# Fitting a nanobody to a helical face of a MarR regulator

The site on this target, a DNA-binding MarR family transcriptional regulator from Pseudonocardiaceae, posed a problem of mixed chemistry. Its helices presented aliphatic and aromatic side chains bordered by acidic ones, so a binder had to cover greasy surface without stranding charges away from water. All structures here were computed, as was every verdict on whether binding rose, fell or held; nothing was measured.

Target: MTLIEQHEDDYSDRSLIRQLRRLTVETDRFSDVLRETLGMHRTDFSALAVIMDSAGAGKPLSPGELSELLHLSPSATTALLDRLEAGGYVRRDRSPTDRRRVELHLRAQVQRSGRDFFAPLGEQYAAAWAHFDDAERAVIARFLYASIEATVRGRKALPTASDDLPGAET

Starting nanobody: EVQLVESGGGLVQPGGSLRLSCAASGGTFSIKAIGWFRQAPGKEREFVAAILTDGSYTAYADSVKGRFTISADNSKNTAYLQMNSLKPEDTAVYYCAKMDAFLGSDWGQGTLVTVSS

Here is the predicted structure of the unmutated complex.
Amino acid sequence: MTLIEQHEDDYSDRSLIRQLRRLTVETDRFSDVLRETLGMHRTDFSALAVIMDSAGAGKPLSPGELSELLHLSPSATTALLDRLEAGGYVRRDRSPTDRRRVELHLRAQVQRSGRDFFAPLGEQYAAAWAHFDDAERAVIARFLYASIEATVRGRKALPTASDDLPGAET
Amino acid sequence: EVQLVESGGGLVQPGGSLRLSCAASGGTFSIKAIGWFRQAPGKEREFVAAILTDGSYTAYADSVKGRFTISADNSKNTAYLQMNSLKPEDTAVYYCAKMDAFLGSDWGQGTLVTVSS
């Protein structure tokens, strides 16, 4: 039982925002533990995690899409991908349905090892979620999707961190 | 810098147990994560288990989950793989390694485990 406040608008916007922030803190801590375990820099770990997630969803990312998701310049993205490819973690292949599109894939051994390495977290989630039925899960999925979209929209409304100069400069 | 040496392999009957050791020696003890991998004849080396040396996280290949237990003793700079309920398909050369992303690095010579009646 981790809820600190009881019965006071458990489903109010304020309460939901607070819980999302706490979840973010806990998932960041977990990611730091895994990144340190794997001996990886933060950006490289983020890239592998995102590429792994996209492969699981059946929608391989392009380098440009990776650049957008990680908020990296094209040159930083290319350097990162060169490093990951040289290390044997990823490969870049042309799309079978659009030869102008490059798709990012994990090497097979990395995908298998990564699945097993992340399994303990997945097991904790599965246990925690076991009592939600399909109708409840549908609502939760809509909530998460709406929350992700709102967060992305809010972030895009802010000045970018790469703007090192006042608004009079690029 | 840090050398990892595997030991504890041998011949064991199906259903038996073995405990493998992975001792770190020489150099700096800055290894934060140790993994066990195995390679059967004619197959690719595969992940078996990993541990953060502070004990806060462990992970296992699905094929060994519930039968194998990885642990670490920081006072001895040694990681262990307790293998129970061994099966013929567990026959392989077992390697311990420093984790490098999801792959190992700085491989030792390995220790042979044979599970056979």

Numbering runs sequentially along each chain rather than by an antibody convention. Initially, the binder's CDR2 lay against target T37 and F117, while CDR3 reached target L38, Y89 and V110.

## 1. K32F, L52I and Y57W

Versus the starting design, K32F with L52I and Y57W was predicted to bind far worse. The mutations removed binder K32's charge, which had paired with target E36, and binder Y57's hydroxyl, which had bonded to the target F117 backbone. No reliable pose emerged to show which change mattered.

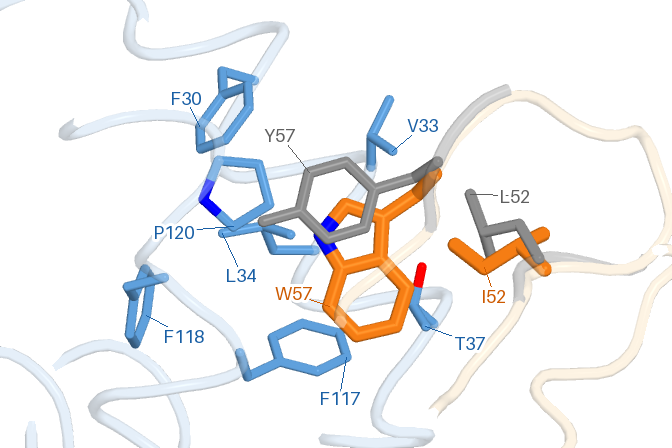
Y57W and L52I overlaid on the earlier pose near target F30, T37 and F117, with old side chains gray, new ones orange and target residues blue. These views use one predicted model apiece and draw its polar contacts as dashes; the text goes by what most predictions agree on, which may be fewer bonds.

## 2. Y57F and F102Y

In the Y57F/F102Y mutant, the binder's predicted hold was far weaker. One hydroxyl left CDR2, and another appeared on the CDR3 ring that had sat among target L38, M52, V110 and F118. That hydrophobic pocket may not have accommodated it with the loop otherwise unchanged, but the mutant's placement was uncertain.

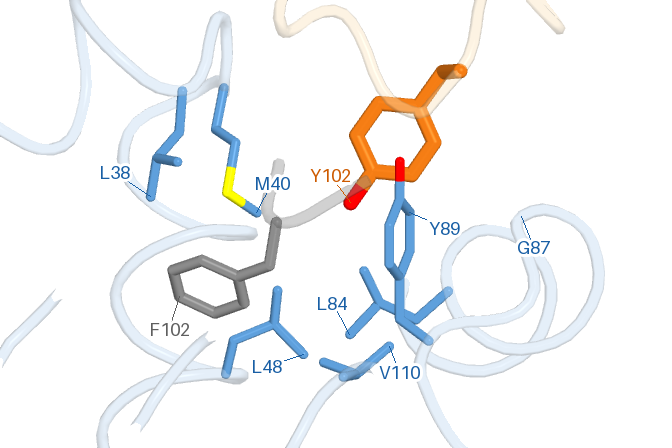
F102Y overlaid on the earlier pose near target L38, M40, L48 and Y89.

## 3. S56G, D100K and S105A

What S56G, D100K and S105A did to modelled binding was weaken it greatly. Neither serine had made steady contact, whereas binder D100 had hydrogen-bonded to target Y89. Without a trustworthy complex, the contacts left the loss unexplained.

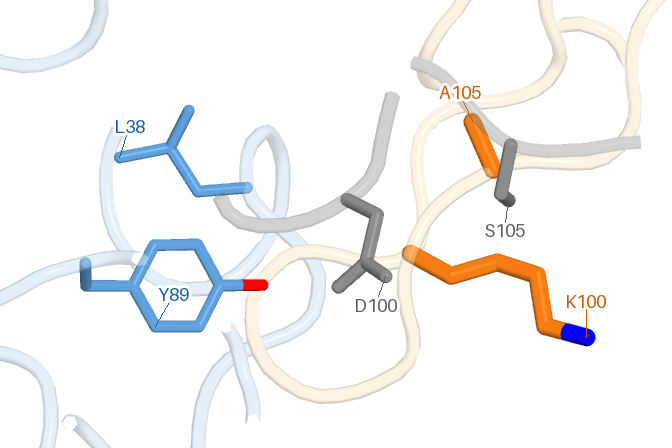
D100K and S105A overlaid on the earlier pose with target L38 and Y89.

## 4. Y57L and D100Y

The Y57L/D100Y mutant's predicted affinity sank far below that of the starting design. Binder Y57 had spread across target F30, L34, F117 and P120, a surface leucine might cover poorly. The aspartate bonded to target Y89 went too, and no dependable pose separated the effects.

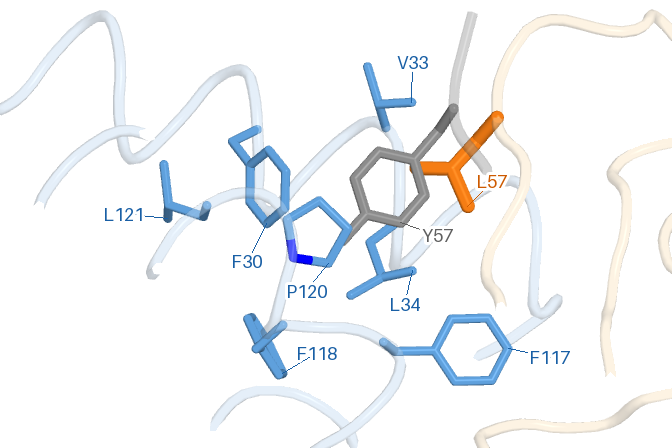
Y57L beside target F30, L34, F117 and P120.

## 5. M99N and L103K

Against the starting design, M99N with L103K was predicted to bind much worse. Binder M99 had only grazed target T37 and L38, while binder L103 had rested on target Y89, Q109 and V110. Making both polar plausibly raised the cost of burying CDR3, though the new geometry remained unresolved.

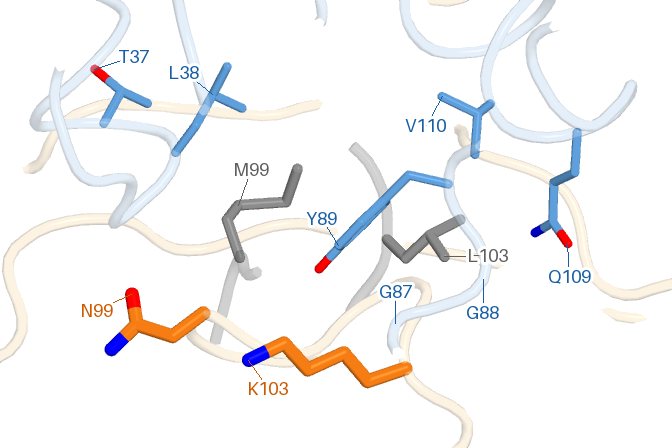
L103K and M99N overlaid on the earlier pose near target L38, Y89 and V110.

## 6. Y57F, A101G and F102Y

In the Y57F/A101G/F102Y mutant, the computed hold was stronger, making it the best design so far. Binder F57 gave up its hydrogen bond but added target V33 and T37. Binder G101 kept the backbone bond to target L38 while giving up alanine's contacts with target M40 and Y89. Binder Y102 now reached both of those, plus target L48, and left F118. Binder D100 lost its bond to target Y89.

Only A101G distinguished this from mutant 2, so glycine made the difference in this background. Removing the methyl probably gave the tyrosine room or let the loop adjust.

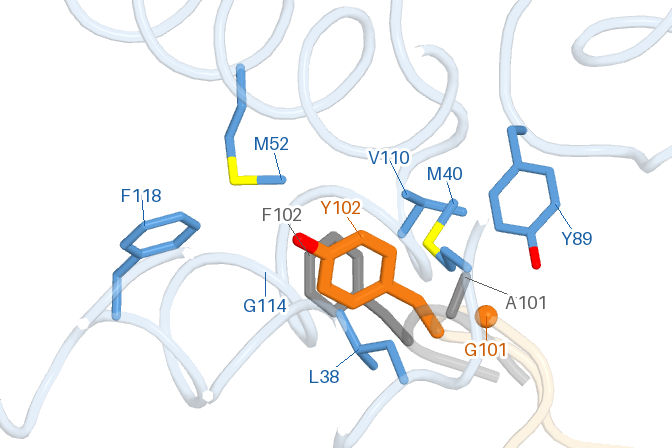
F102Y and A101G among target L38, M40, M52 and Y89.

## 7. A33P, T58V and G101Q

The predicted effect of A33P, T58V and G101Q was to weaken binding sharply relative to mutant 6. No convincing pose was found. Glutamine may have crowded the close approach to target L38, or proline may have distorted CDR1 where it met target T37.

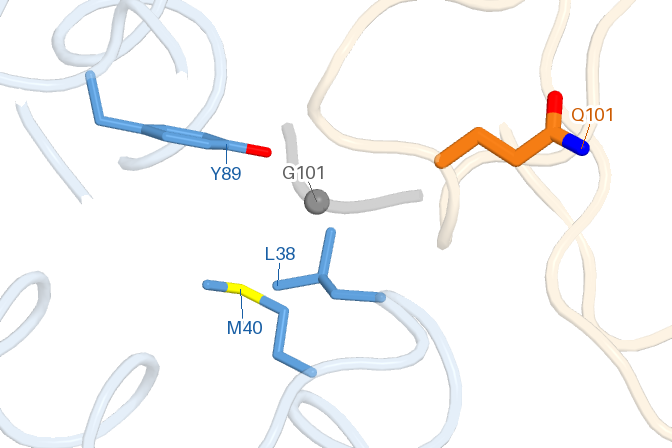
G101Q overlaid on the earlier pose near target L38, M40 and Y89.

## 8. T58R and Y102H

The T58R/Y102H mutant's expected affinity fell far below that of mutant 6. Binder T58 had merely brushed target P120, but binder Y102 had been surrounded by target L38, M40, L48 and V110. Smaller, more polar histidine might suit that pocket badly, although its position could not be established.

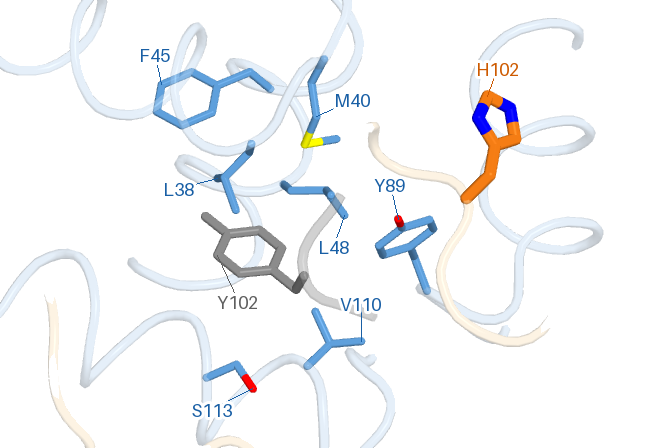
Y102H overlaid on the earlier pose among target L38, L48, Y89 and V110.

## 9. L52V, T58D and A59L

Versus mutant 6, L52V with T58D and A59L was predicted to bind about equally well, and the mutations were not kept. Binder L59 added target P120 to its F117 contact, but binder V52 lost target E36, and binder F57 lost target F30 and L34. Binder D62 also approached the like-charged target E123. Gains and losses may have cancelled.

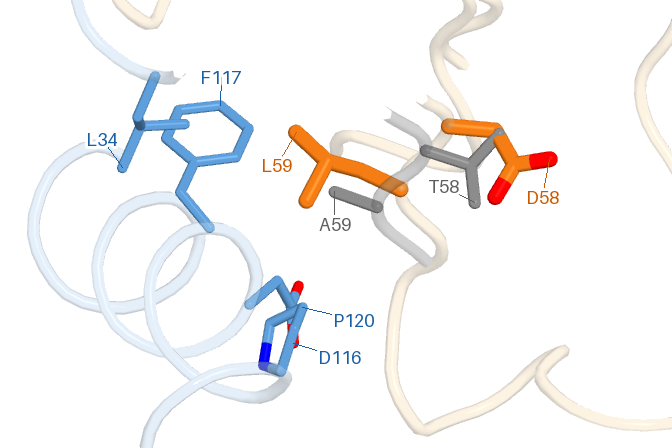
A59L and T58D near target D116, F117 and P120.

## 10. L52H, M99P and L103M

In the L52H/M99P/L103M mutant, the modelled grip was far weaker than in mutant 6. The replaced side chains had touched target E36 and T37, L38, and the Y89 patch, respectively. Proline could have bent CDR3 out of shape, but no credible complex was available to check.

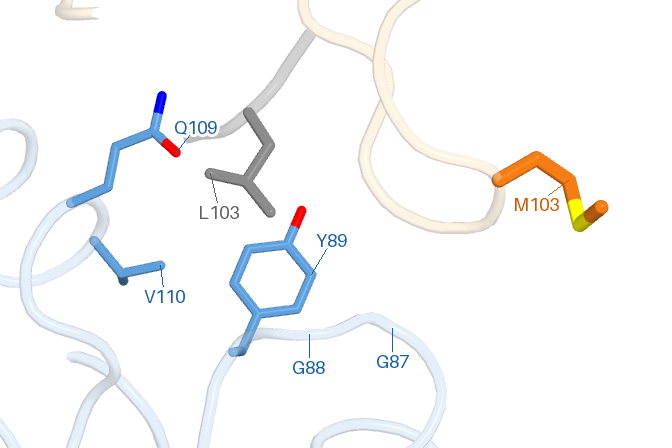
L103M overlaid on the earlier pose near target Y89, Q109 and V110.

## 11. L52F, Y102H and L103M

What L52F, Y102H and L103M did to mutant 6's predicted binding was weaken it severely. Histidine again replaced the pocket tyrosine, and again the binder could not be placed reliably. That suggested a need for a larger, greasier ring, though histidine was never tried alone.

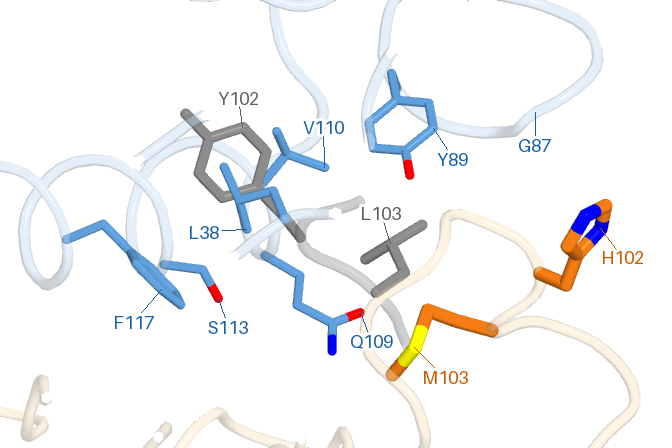
Y102H and L103M overlaid on the earlier pose near target L38, Y89 and F117.

## 12. F57I and Y102F

The F57I/Y102F mutant's computed affinity dropped far below that of mutant 6. Binder I57 only skimmed target F30 and V33, where the ring had packed broadly, and the binder K32 salt bridge to target E36 disappeared. Binder F102 stayed in the pocket, although without target M40 and M52. Lost packing at 57 seemed the likelier cause.

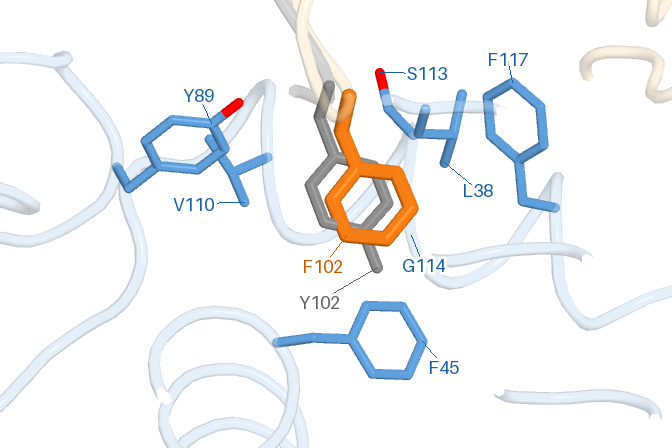
Y102F among target L38, Y89, S113 and F117.

## 13. F57Y, G101S and Y102F

Compared with mutant 6, F57Y with G101S and Y102F was predicted to bind far worse. This restored the starting rings and put a side chain back beside target L38. Serine may have crowded that spot, but the pose was too uncertain to say.

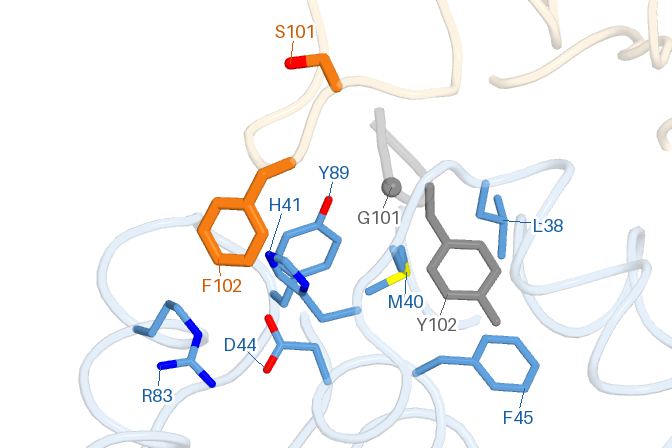
Y102F and G101S overlaid on the earlier pose near target L38, M40 and Y89.

## 14. L52N and A59V

In the L52N/A59V mutant, the predicted hold was stronger, and it replaced mutant 6 as the best design so far. Binder V59 reached target D116 as well as F117, while binder N52 scarcely met target T37. The binder K32 salt bridge was lost, as was binder F57's contact with target P120. These contacts did not readily explain the gain.

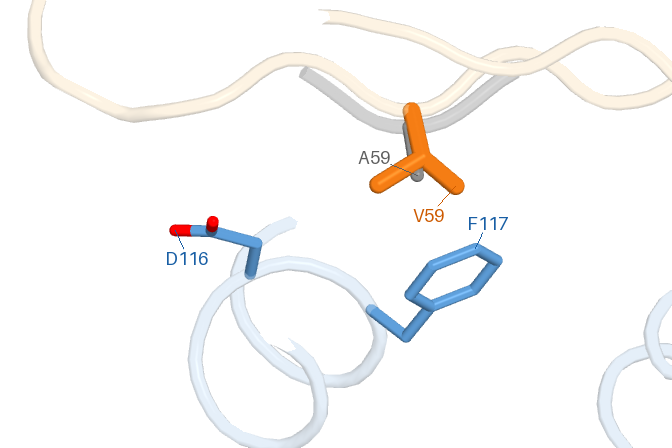
A59V beside target D116 and F117.

## 15. N52Y, Y102F and L103Y

The computed effect of N52Y, Y102F and L103Y was to weaken binding greatly relative to mutant 14. Binder Y52 settled against target T37 and L38, but binder A33, A50 and F57 lost contacts. Binder Y103 kept target Y89 while losing Q109 and V110. The added bulk may have shifted the binder's seating.

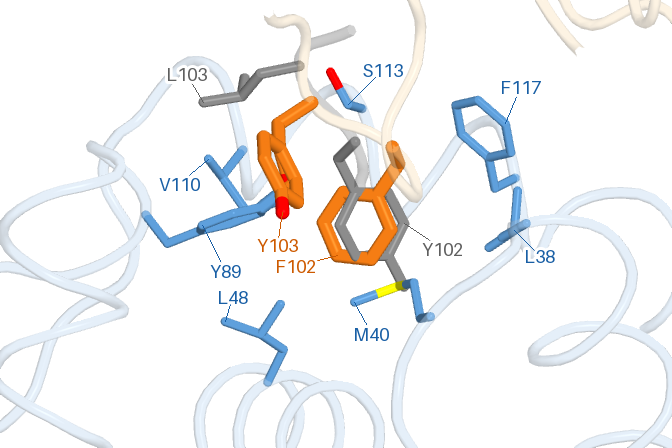
Y102F and L103Y near target L38, Y89, V110 and F117.

## 16. F57Y, Y102Q and L103I

The F57Y/Y102Q/L103I mutant's predicted affinity sank far below that of mutant 14. Glutamine put a flexible amide where a ring had lain between target L38, Y89 and F117. That was a plausible cost, but with other mutations present and no settled pose, it remained an inference.

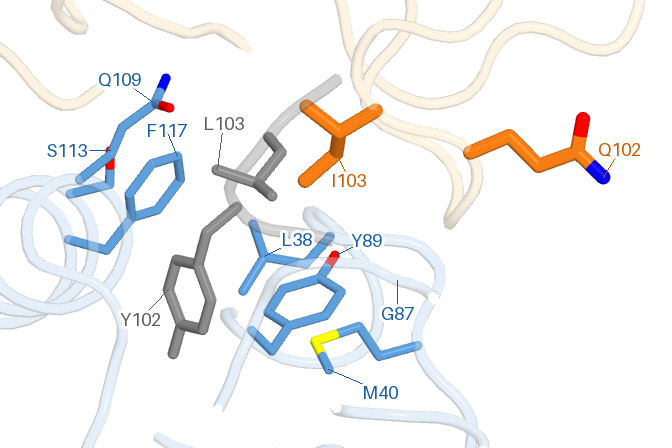
Y102Q and L103I overlaid on the earlier pose near target L38, Y89 and Q109.

## 17. V59A, D100K and L103F

Versus mutant 14, V59A with D100K and L103F was predicted to bind better, and the mutations were kept. Binder F103 retained target Y89, Q109 and V110 and added G88, perhaps because a flat ring covered that loop well. Binder A59 released target D116, while binder F57 regained target F117. Binder K100 lost the backbone bond to target Y89 and made only glancing contact. D100K had also appeared in mutant 3, so its presence alone did not decide an outcome.

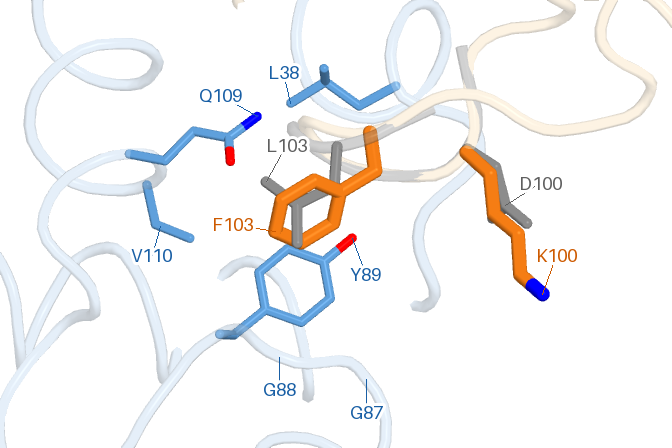
L103F and D100K near target G88, Y89, Q109 and V110.

## What the target wanted

Mutant 17 was the best overall and was predicted to bind far better than the start. It carried L52N, Y57F, D100K, A101G, F102Y and L103F, and its interface was modelled with confidence.

Final nanobody: EVQLVESGGGLVQPGGSLRLSCAASGGTFSIKAIGWFRQAPGKEREFVAAINTDGSFTAYADSVKGRFTISADNSKNTAYLQMNSLKPEDTAVYYCAKMKGYFGSDWGQGTLVTVSS

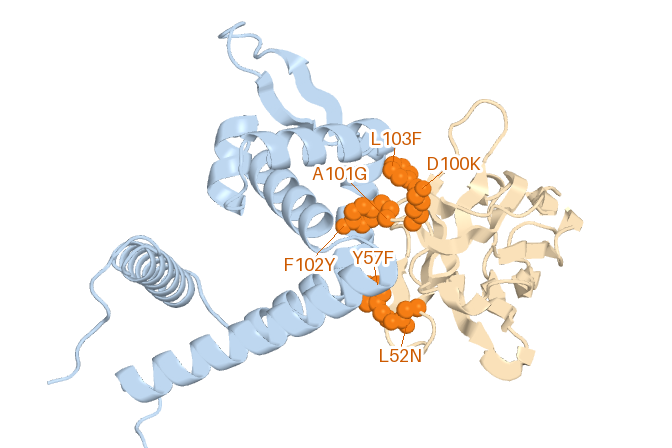
The final complex, with the target pale blue, the binder pale orange and side chains that differ from the start as orange spheres.

The predictions favored aromatic rings at the main binder positions: phenylalanine at 57 across target F30, V33, L34 and F117; tyrosine at 102 in the pocket around target L38, L48 and Y89; and phenylalanine at 103 over target G88, Y89 and V110. The best-isolated preference was for glycine at binder 101 alongside F57 and Y102, with its backbone bonded to target L38. Around these, binder A33 and N52 met target T37, binder F47, A50, A59 and M99 surrounded target F117, and binder K65 paired with target E123.

The predictions disfavored designs with aliphatic residues at 57, histidine or glutamine at 102, serine or glutamine at 101, lysine or tyrosine at 103, rings at 52, or proline at 33 or 99. Each came with other mutations, so these were cautions rather than isolated effects. Broadly, the modelled site rewarded well-seated rings with room to fit, and it tolerated the loss of several starting polar contacts.